Nanobody design against dual specificity protein phosphatase 19

The starting design is a 114-residue nanobody that sits against a loop-rich patch of dual specificity protein phosphatase 19 from Plagiorchiida. All structures and outcomes here are computed, so they are a model's forecast of binding and not measurements. Residues are numbered sequentially along each chain, without an antibody numbering scheme.

Target, possibly one domain of the protein: MNLQNEIERFDSQSLRKTLIDVRNIDGSVSVMDKFGDIVSKQGADVKPEPNFSKYGFIVNPNPDLHIGKVELEDGFVILFGSSDVAQDLNSLESNGVTHIINLVSNYIPNVFTEHFDYLSLVLYDNLQFRLRDSIYRCLDYLRNVRRQGGRCFIHCDAGVCRAPSMVIAYLILVEGYSYERAFTEVNNARNVSINLNFKAQLIALA

Starting nanobody: DVQLQESGGGLVQAGGSLRLSCAASGSTLRPTLMGWWRQAPGKEREFVARILNTGSILLADSVKGRFTISIDSAENTLALQMNRLKPEDTAVYYCFAILGREYWGQGTQVTVSS

Co-folded model of the target and the binder:
Amino acid sequence: MNLQNEIERFDSQSLRKTLIDVRNIDGSVSVMDKFGDIVSKQGADVKPEPNFSKYGFIVNPNPDLHIGKVELEDGFVILFGSSDVAQDLNSLESNGVTHIINLVSNYIPNVFTEHFDYLSLVLYDNLQFRLRDSIYRCLDYLRNVRRQGGRCFIHCDAGVCRAPSMVIAYLILVEGYSYERAFTEVNNARNVSINLNFKAQLIALA
Amino acid sequence: DVQLQESGGGLVQAGGSLRLSCAASGSTLRPTLMGWWRQAPGKEREFVARILNTGSILLADSVKGRFTISIDSAENTLALQMNRLKPEDTAVYYCFAILGREYWGQGTQVTVSS
Repeated sequence: MNLQNEIERFDSQSLRKTLIDVRNIDGSVSVMDKFGDIVSKQGADVKPEPNFSKYGFIVNPNPDLHIGKVELEDGFVILFGSSDVAQDLNSLESNGVTHIINLVSNYIPNVFTEHFDYLSLVLYDNLQFRLRDSIYRCLDYLRNVRRQGGRCFIHCDAGVCRAPSMVIAYLILVEGYSYERAFTEVNNARNVSINLNFKAQLIALA
Repeated sequence: DVQLQESGGGLVQAGGSLRLSCAASGSTLRPTLMGWWRQAPGKEREFVARILNTGSILLADSVKGRFTISIDSAENTLALQMNRLKPEDTAVYYCFAILGREYWGQGTQVTVSS
């Protein structure tokens, strides 16, 4: 049984209806479209660019515009989600966003600097990254947003690990929640998948 | 850059009413947030009320039921209606806005005599 690489690379659930990355045995990455055709093949960690003209159909990229919303007793609202939301002005404005925390500022730009105040950080979604400094920076920023009555949108790339981890940390350290309560409230707002390294660090805060 | 100008401050007896106004200019974009803060002598500035571009209103607990915030979005004019004023409402009231960053007015004095 070879769980680690085979499951993560070839799990049928990782074969989505849009573009998906398939890691081959030789370490290269193939990008597969919704029809099962390979549209590019590159080395590891290369984000492929789809080209759909060969197939006579449109590529329908489905941006993930779901926004997790956590509202506290005093009316403070923390929002979180993917970089797709971070690039969609209508979603940000219709949710009353005033401030944005960008956790992947090394490769997702701050697009709407004339509209929103930004905190820019770099978090890595891996088994070694230490959250402590990022947590304190986010909490200090969120405290200021809360004082002003603003609404903060926190994003990473997919919006399921790094961004929700910052919200969980806020609920634990500022609101006094247990990890289990904080996770449940955050996961109910938007389905999340916190890696084991981050989970251990968040539990240790409580 | 956004410029904010308050008006409507003054002296009023306890139990009375006062209406503050704030005109915003200097940008074609609407602020994402407009609101009011106040500062009494020797104290830190404190939040009073804000309205988001969505119309969502938040009031500090100390002013709920007495103060009302509104905005004329066509004129970018913010108002704070203050009723049943108390001596502890005495402060300099600052208009405040967020559009990419914070903007503050010069402040207007409100004095509530007992």

The binder's CDR1 lies against target Thr98, Glu114 and Phe116, while CDR2 meets Gly96, Gly149 and Arg151. CDR3 touches target His99 and His115 and joins two framework residues, Trp37 and Phe47, around target Gln148 at the end of a helix. Each step makes replacements in the binder and is compared with the template, the best design up to that point.

Step 1. Leu52Pro and Leu58Ile are made together in CDR2, where Leu52 rests on target Gly96 and Arg151 and Leu58 grazes Asp74 and Gly149. The variant is predicted to bind far less strongly than the template and is set aside. It has no reliable pose. Proline may distort the loop, but its effect cannot be separated from that of the isoleucine.

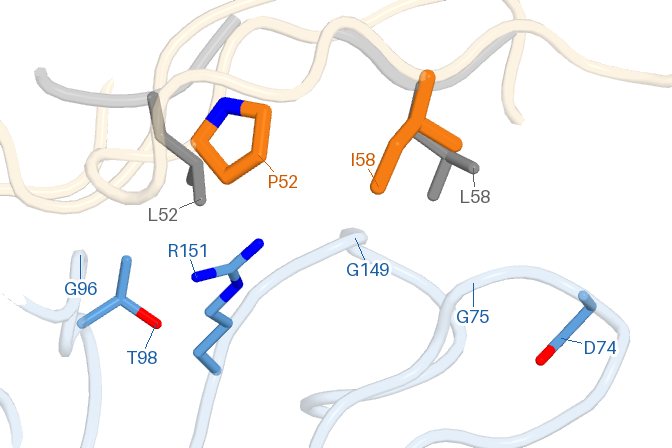
Leu52Pro and Leu58Ile overlaid on the template pose near target Asp74, Gly96, Gly149 and Arg151, with old side chains gray, new ones orange and target residues blue. Here and below, any dashes link polar atoms that lie close in one sampled model; a bond that most other predictions lack is treated as absent in the text.

Step 2. Leu33Met changes a CDR1 residue lying against target Thr98, and Leu99Glu changes a CDR3 residue that brushes Glu114 and His115. The computed verdict is a large loss. The model cannot place this binder with confidence. A new carboxylate near target Glu114 could be repelled, though the methionine may also contribute.

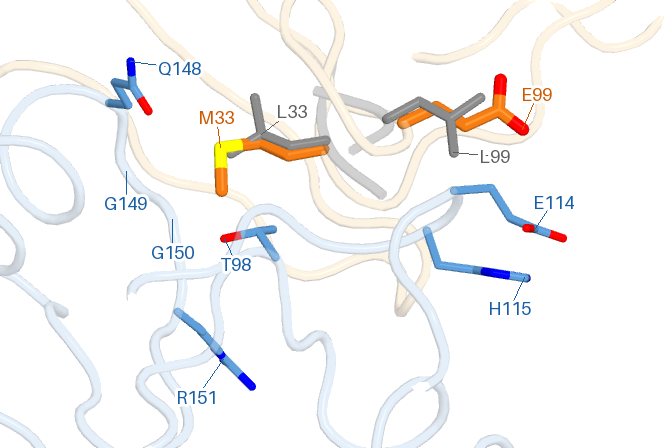
Leu33Met and Leu99Glu overlaid on the template pose beside target Thr98, Glu114 and His115.

Step 3. Asn53Ser shortens a CDR2 residue that only skims target Glu93 and Gly96. In the model, the variant behaves as a severely compromised binder. The pose shifts, Ser53 finds no consistent partner, and binder Ile98 and Glu102 no longer pack against target Gln148. The faint original contacts do not explain so large an effect, and Asn53 may instead help shape its loop.

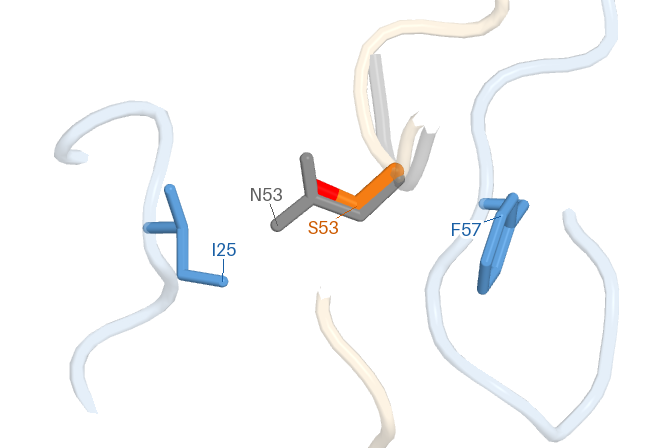
Asn53Ser, with the earlier binder overlaid on the new pose and target Ile25 and Phe57 drawn.

Step 4. Leu29Ser puts a small polar group in CDR1 where leucine leans on target Glu114. The binder bearing it is expected to stick worse than the template. Ser29 makes only glancing contact with target His115, which suggests that this position needs a longer side chain to cover the target loop.

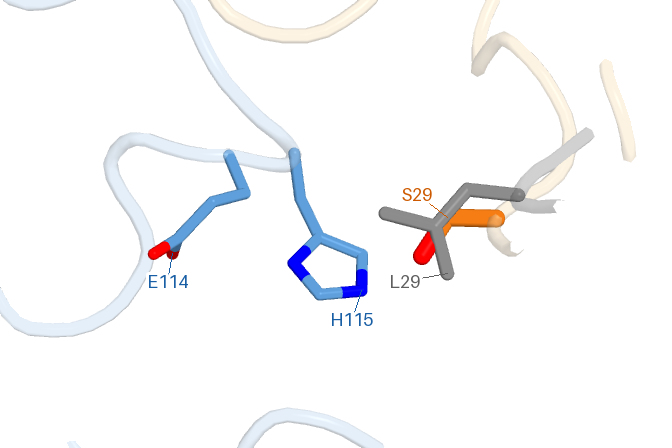
Leu29Ser beside target Glu114 and His115.

Step 5. Thr32Arg is paired with Phe96Ser. Thr32, in CDR1, nestles against target Thr98 and Phe116, and Phe96, in CDR3, against Gln148. Predicted binding drops sharply, and no dependable pose emerges. Losing the aromatic ring beside Gln148 and fitting a long, charged arginine into the threonine's place are both possible costs.

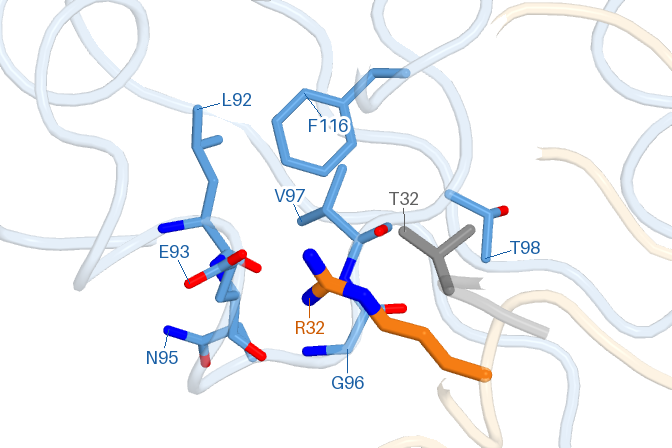
Thr32Arg overlaid on the template pose near target Glu93, Thr98 and Phe116.

Step 6. Ile98Leu and Gly100Ile both fall in CDR3. Ile98 contacts target His99 and Gln148, while Gly100 forms a backbone-to-backbone hydrogen bond with His115. The pair greatly weakens modelled binding and leaves the pose uncertain. A branched side chain at 100 could hinder the close approach of the two backbones, and leucine's different shape at 98 could also matter.

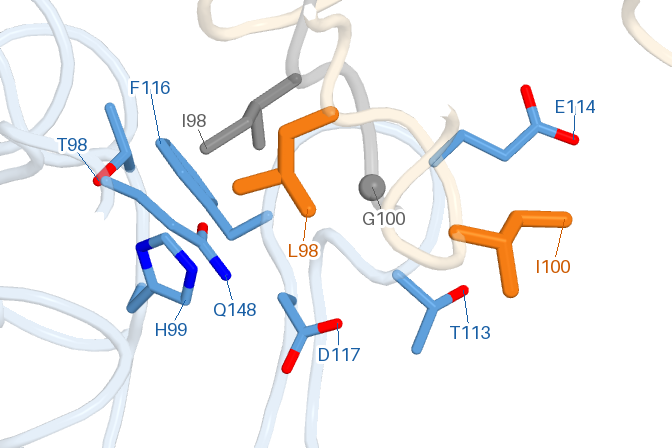
Ile98Leu and Gly100Ile with target His99, Glu114, Phe116 and Gln148.

Step 7. Gly100Pro alone replaces the glycine whose backbone pairs with target His115. The variant is predicted to bind less strongly than the template. Pro100 lies against target Glu114 and Phe116, but the hydrogen bond is gone, as is the packing of binder Trp37 and Glu102 on Gln148. Proline is rigid and lacks a backbone NH, and its new contacts apparently do not repay what is lost.

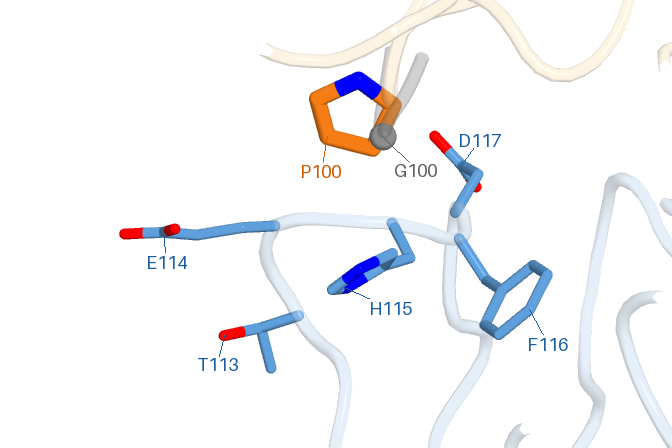
Gly100Pro beside target Glu114, His115 and Phe116.

Step 8. Thr32Asn puts a short amide in place of the threonine touching target Thr98 and Phe116. The model's verdict is a heavy loss, with no trustworthy pose. Asparagine lacks threonine's methyl group, so it may give up nonpolar packing without reaching a polar partner.

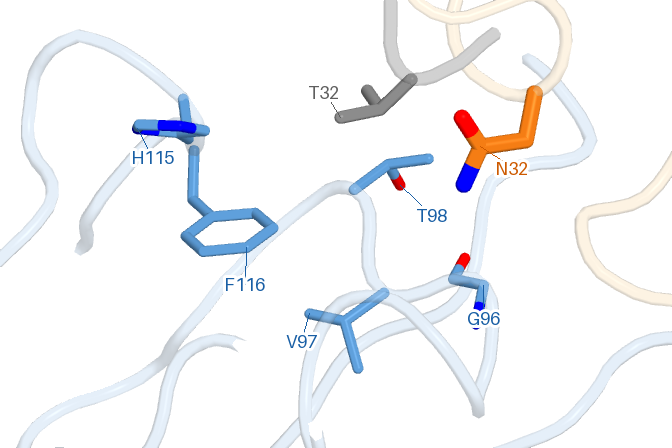
Thr32Asn overlaid on the template pose near target Thr98 and Phe116.

Step 9. Thr32Gln tries a longer amide at the same position, over target Thr98 and Phe116. This variant behaves as an improved binder in the prediction and becomes the template. Gln32 keeps both packing contacts and adds a hydrogen bond to Glu93, on a target helix. Its extra methylene relative to asparagine probably supplies both the nonpolar surface and the reach. In this template, binder Leu29 and Leu99 also pack against target His115.

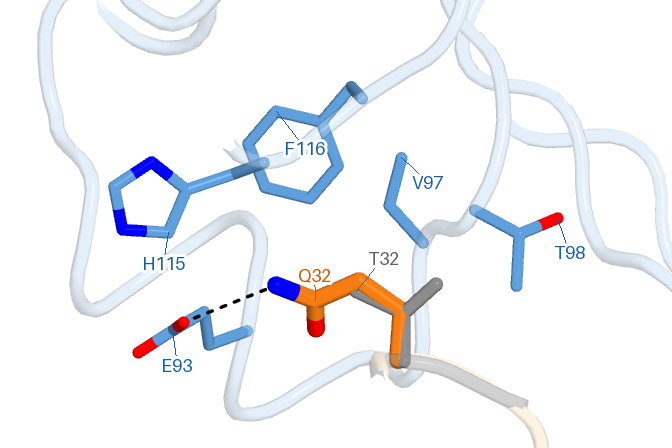
Thr32Gln with target Glu93, Thr98 and Phe116.

Step 10. Leu29Tyr and Ile98Tyr introduce two aromatic rings. Leu29 lies on target Glu114 and His115, and Ile98 between His99 and Gln148. The binder bearing both is expected to stick much worse than the template, so the Gln32 design stays. No convincing pose is found. Tyrosine may be too large for the space at 98, although this step alone cannot assign the loss.

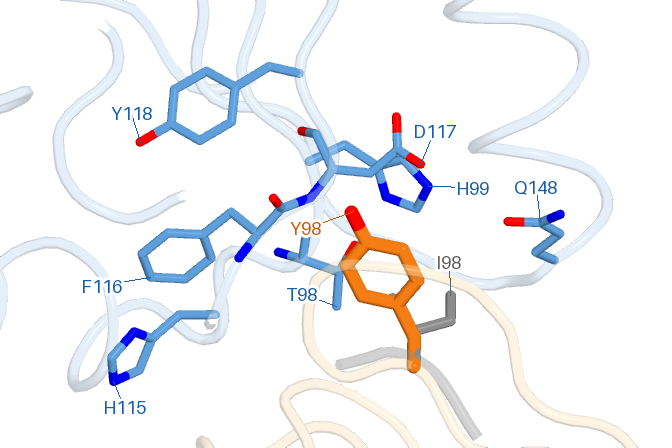
Ile98Tyr overlaid on the template pose near target His99, Asp117 and Gln148.

Step 11. Gln32Tyr is combined with Arg50Ser. Gln32 bonds to target Glu93 and covers Thr98 and Phe116. Arg50, in CDR2, lies on target Gly149 and hydrogen-bonds to its backbone, close to the like charge of Arg151. Computed binding drops. Tyr32 bonds to Glu93 and His115 and keeps Phe116 but leaves Thr98, and Ser50 bonds to the backbone of Gln148. Binder Leu33 moves from target Thr98 to Gln148, which binder Ile98 no longer packs against. The disturbed packing seems to outweigh an added hydrogen bond and the removal of a charge repulsion, and either replacement could be responsible.

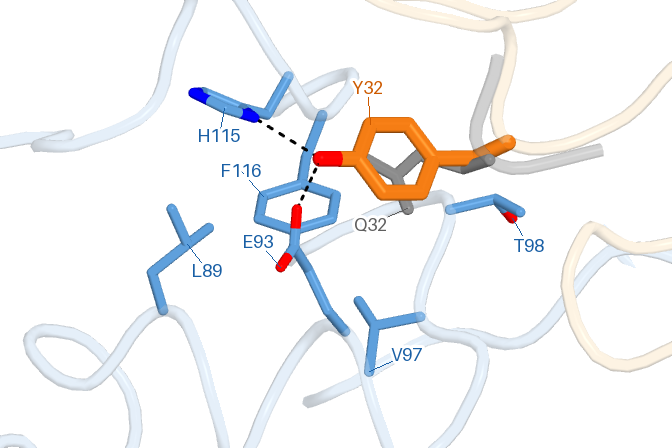
Gln32Tyr with target Glu93, Thr98, His115 and Phe116.

Step 12. Ser56Ala changes a CDR2 residue in slight contact with target Arg151, and Phe96Leu changes the ring that rests on Gln148. Together they markedly weaken predicted binding, and the pose is unresolved. As in step 5, a large loss accompanies removal of Phe96. This hints that its broad face matters, though both steps include a second replacement.

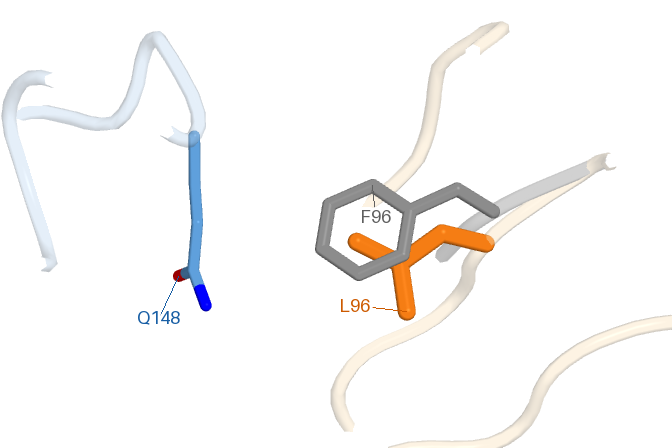
Phe96Leu overlaid on the template pose beside target Gln148.

Step 13. Leu52Ser trims the CDR2 side chain that now packs on target Arg151. The variant is modelled as binding far less strongly than the template and has no settled pose. Leucine probably covers the nonpolar stem of the arginine, which a serine, or the proline of step 1, would do poorly.

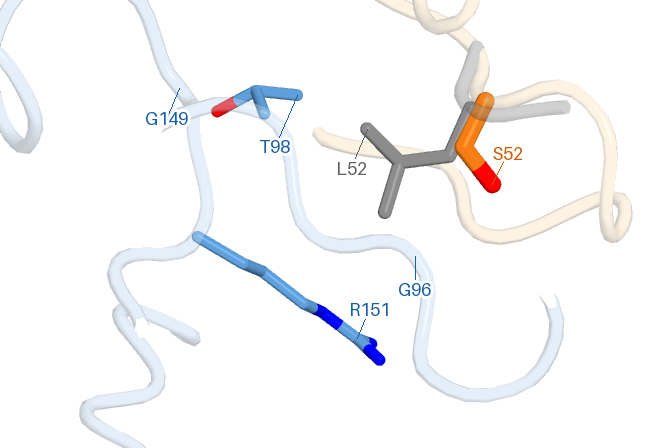
Leu52Ser overlaid on the template pose near target Gly96 and Arg151.

Step 14. Ile98Ala reduces the side chain between target His99 and Gln148 to a methyl group. The computed verdict is a large loss, and the binder cannot be placed reliably. Alanine likely leaves a gap. The leucine and tyrosine tried here also accompany large losses, each within a pair, which is consistent with a snug fit for isoleucine.

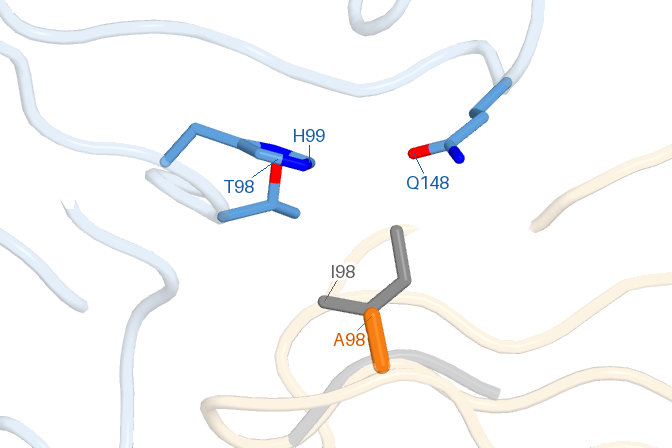
Ile98Ala overlaid on the template pose near target Thr98, His99 and Gln148.

Step 15. Leu58Phe enlarges a CDR2 residue that hardly reaches target Asp74 and Gly149. The variant behaves as a badly compromised binder in the model, without a well-defined pose. Such light contacts offer no clear explanation, though the ring might crowd its neighbours within the binder.

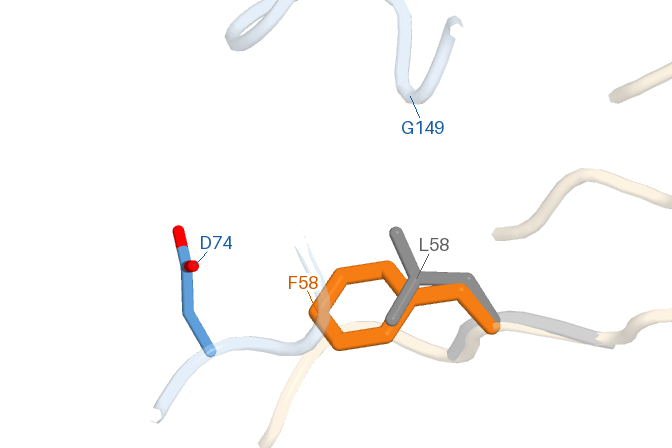
Leu58Phe overlaid on the template pose beside target Asp74 and Gly149.

Step 16. Leu99Gly and Gly100Thr alter adjacent CDR3 residues, the first packed against target His115 and the second bonded to its backbone. The binder bearing them is predicted to stick far worse than the template, and its placement is uncertain. Removing the leucine and adding a branched side chain at 100 could each loosen the hold on His115.

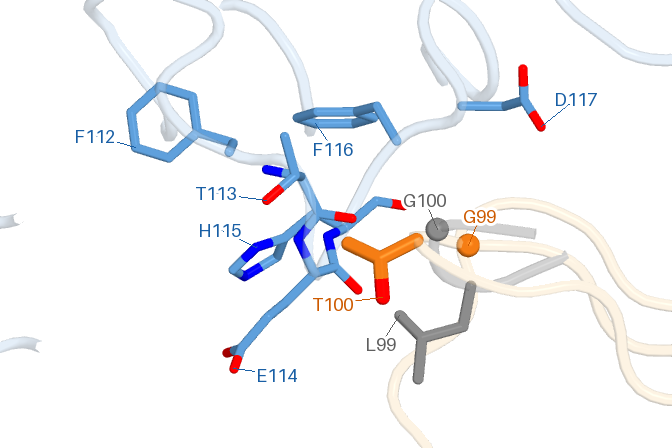
Leu99Gly and Gly100Thr overlaid on the template pose along target Glu114, His115 and Phe116.

Step 17. Gly100Met adds a flexible, unbranched side chain where the binder's backbone meets that of target His115. Modelled binding falls steeply, again with no reliable pose. Since proline and methionine each lose on their own, and isoleucine and threonine in pairs, the position probably depends on glycine's small size or backbone freedom.

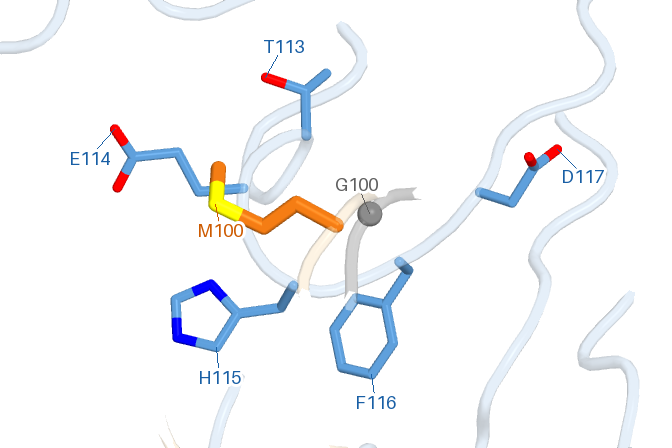
Gly100Met overlaid on the template pose along target Glu114, His115 and Phe116.

Step 18. Leu29Tyr is made with Ser56Asp. Leu29 rests on target Glu114 and His115, and Ser56 just reaches Arg151. The pair strengthens predicted binding and is carried forward. Tyr29 retains both packing contacts and adds a hydrogen bond to Glu114, while Asp56 forms a salt bridge with Arg151. The aspartate may also offset the repulsion between that arginine and binder Arg50. Both contacts are plausible sources of the gain, and neither replacement is tested alone. The result does suggest that Ile98Tyr was the main problem in step 10.

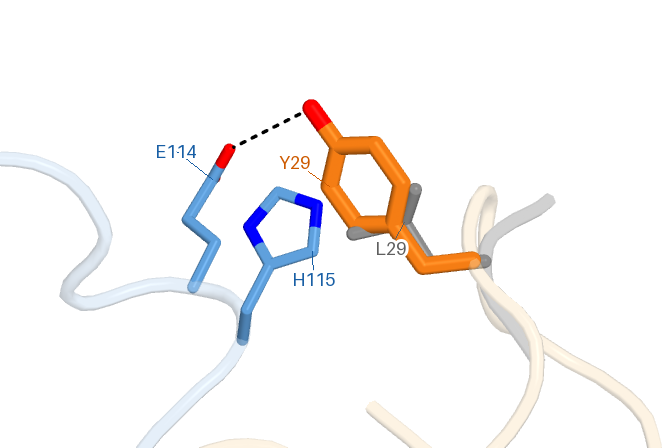
Leu29Tyr beside target Glu114 and His115.

The best design overall is that of step 18, which carries Leu29Tyr, Thr32Gln and Ser56Asp. It is predicted to bind far better than the starting design, and its interface is modelled with confidence.

Final nanobody: DVQLQESGGGLVQAGGSLRLSCAASGSTYRPQLMGWWRQAPGKEREFVARILNTGDILLADSVKGRFTISIDSAENTLALQMNRLKPEDTAVYYCFAILGREYWGQGTQVTVSS

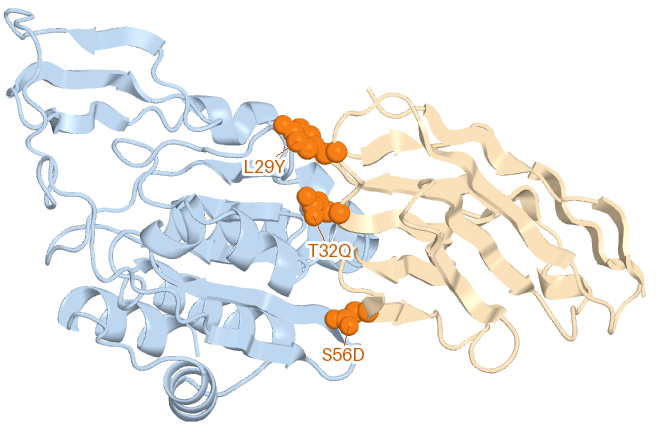
The whole final complex, with the target pale blue, the binder pale orange and the side chains that differ from the start as orange spheres.

For this target, the predictions favor a binder that keeps its close packing and adds polar partners for the surrounding charges. The centre of the interface is target Gln148, enclosed by binder Trp37, Phe96 and Ile98 and hydrogen-bonded by Glu102. Position 98 appears to need isoleucine's medium, branched shape, and position 96 probably an aromatic ring. Target His115 is best met by Leu99 and the backbone of Gly100, and target Thr98 by Leu33 and Gln32. In CDR2, Leu52 supplies nonpolar contact with target Arg151, and Arg50 bonds to the backbone of Gly149.

At the charged residues, the predictions favor a glutamine at 32, long enough to reach target Glu93, and the combination of a tyrosine at 29 for Glu114 with an aspartate at 56 for Arg151. They disfavor shrinking the side chains at 29, 52 or 98, placing asparagine at 32, or replacing Gly100. Asn53 and Leu58 are also best left in place, since a single change to either brings a large predicted loss despite how little they touch the target.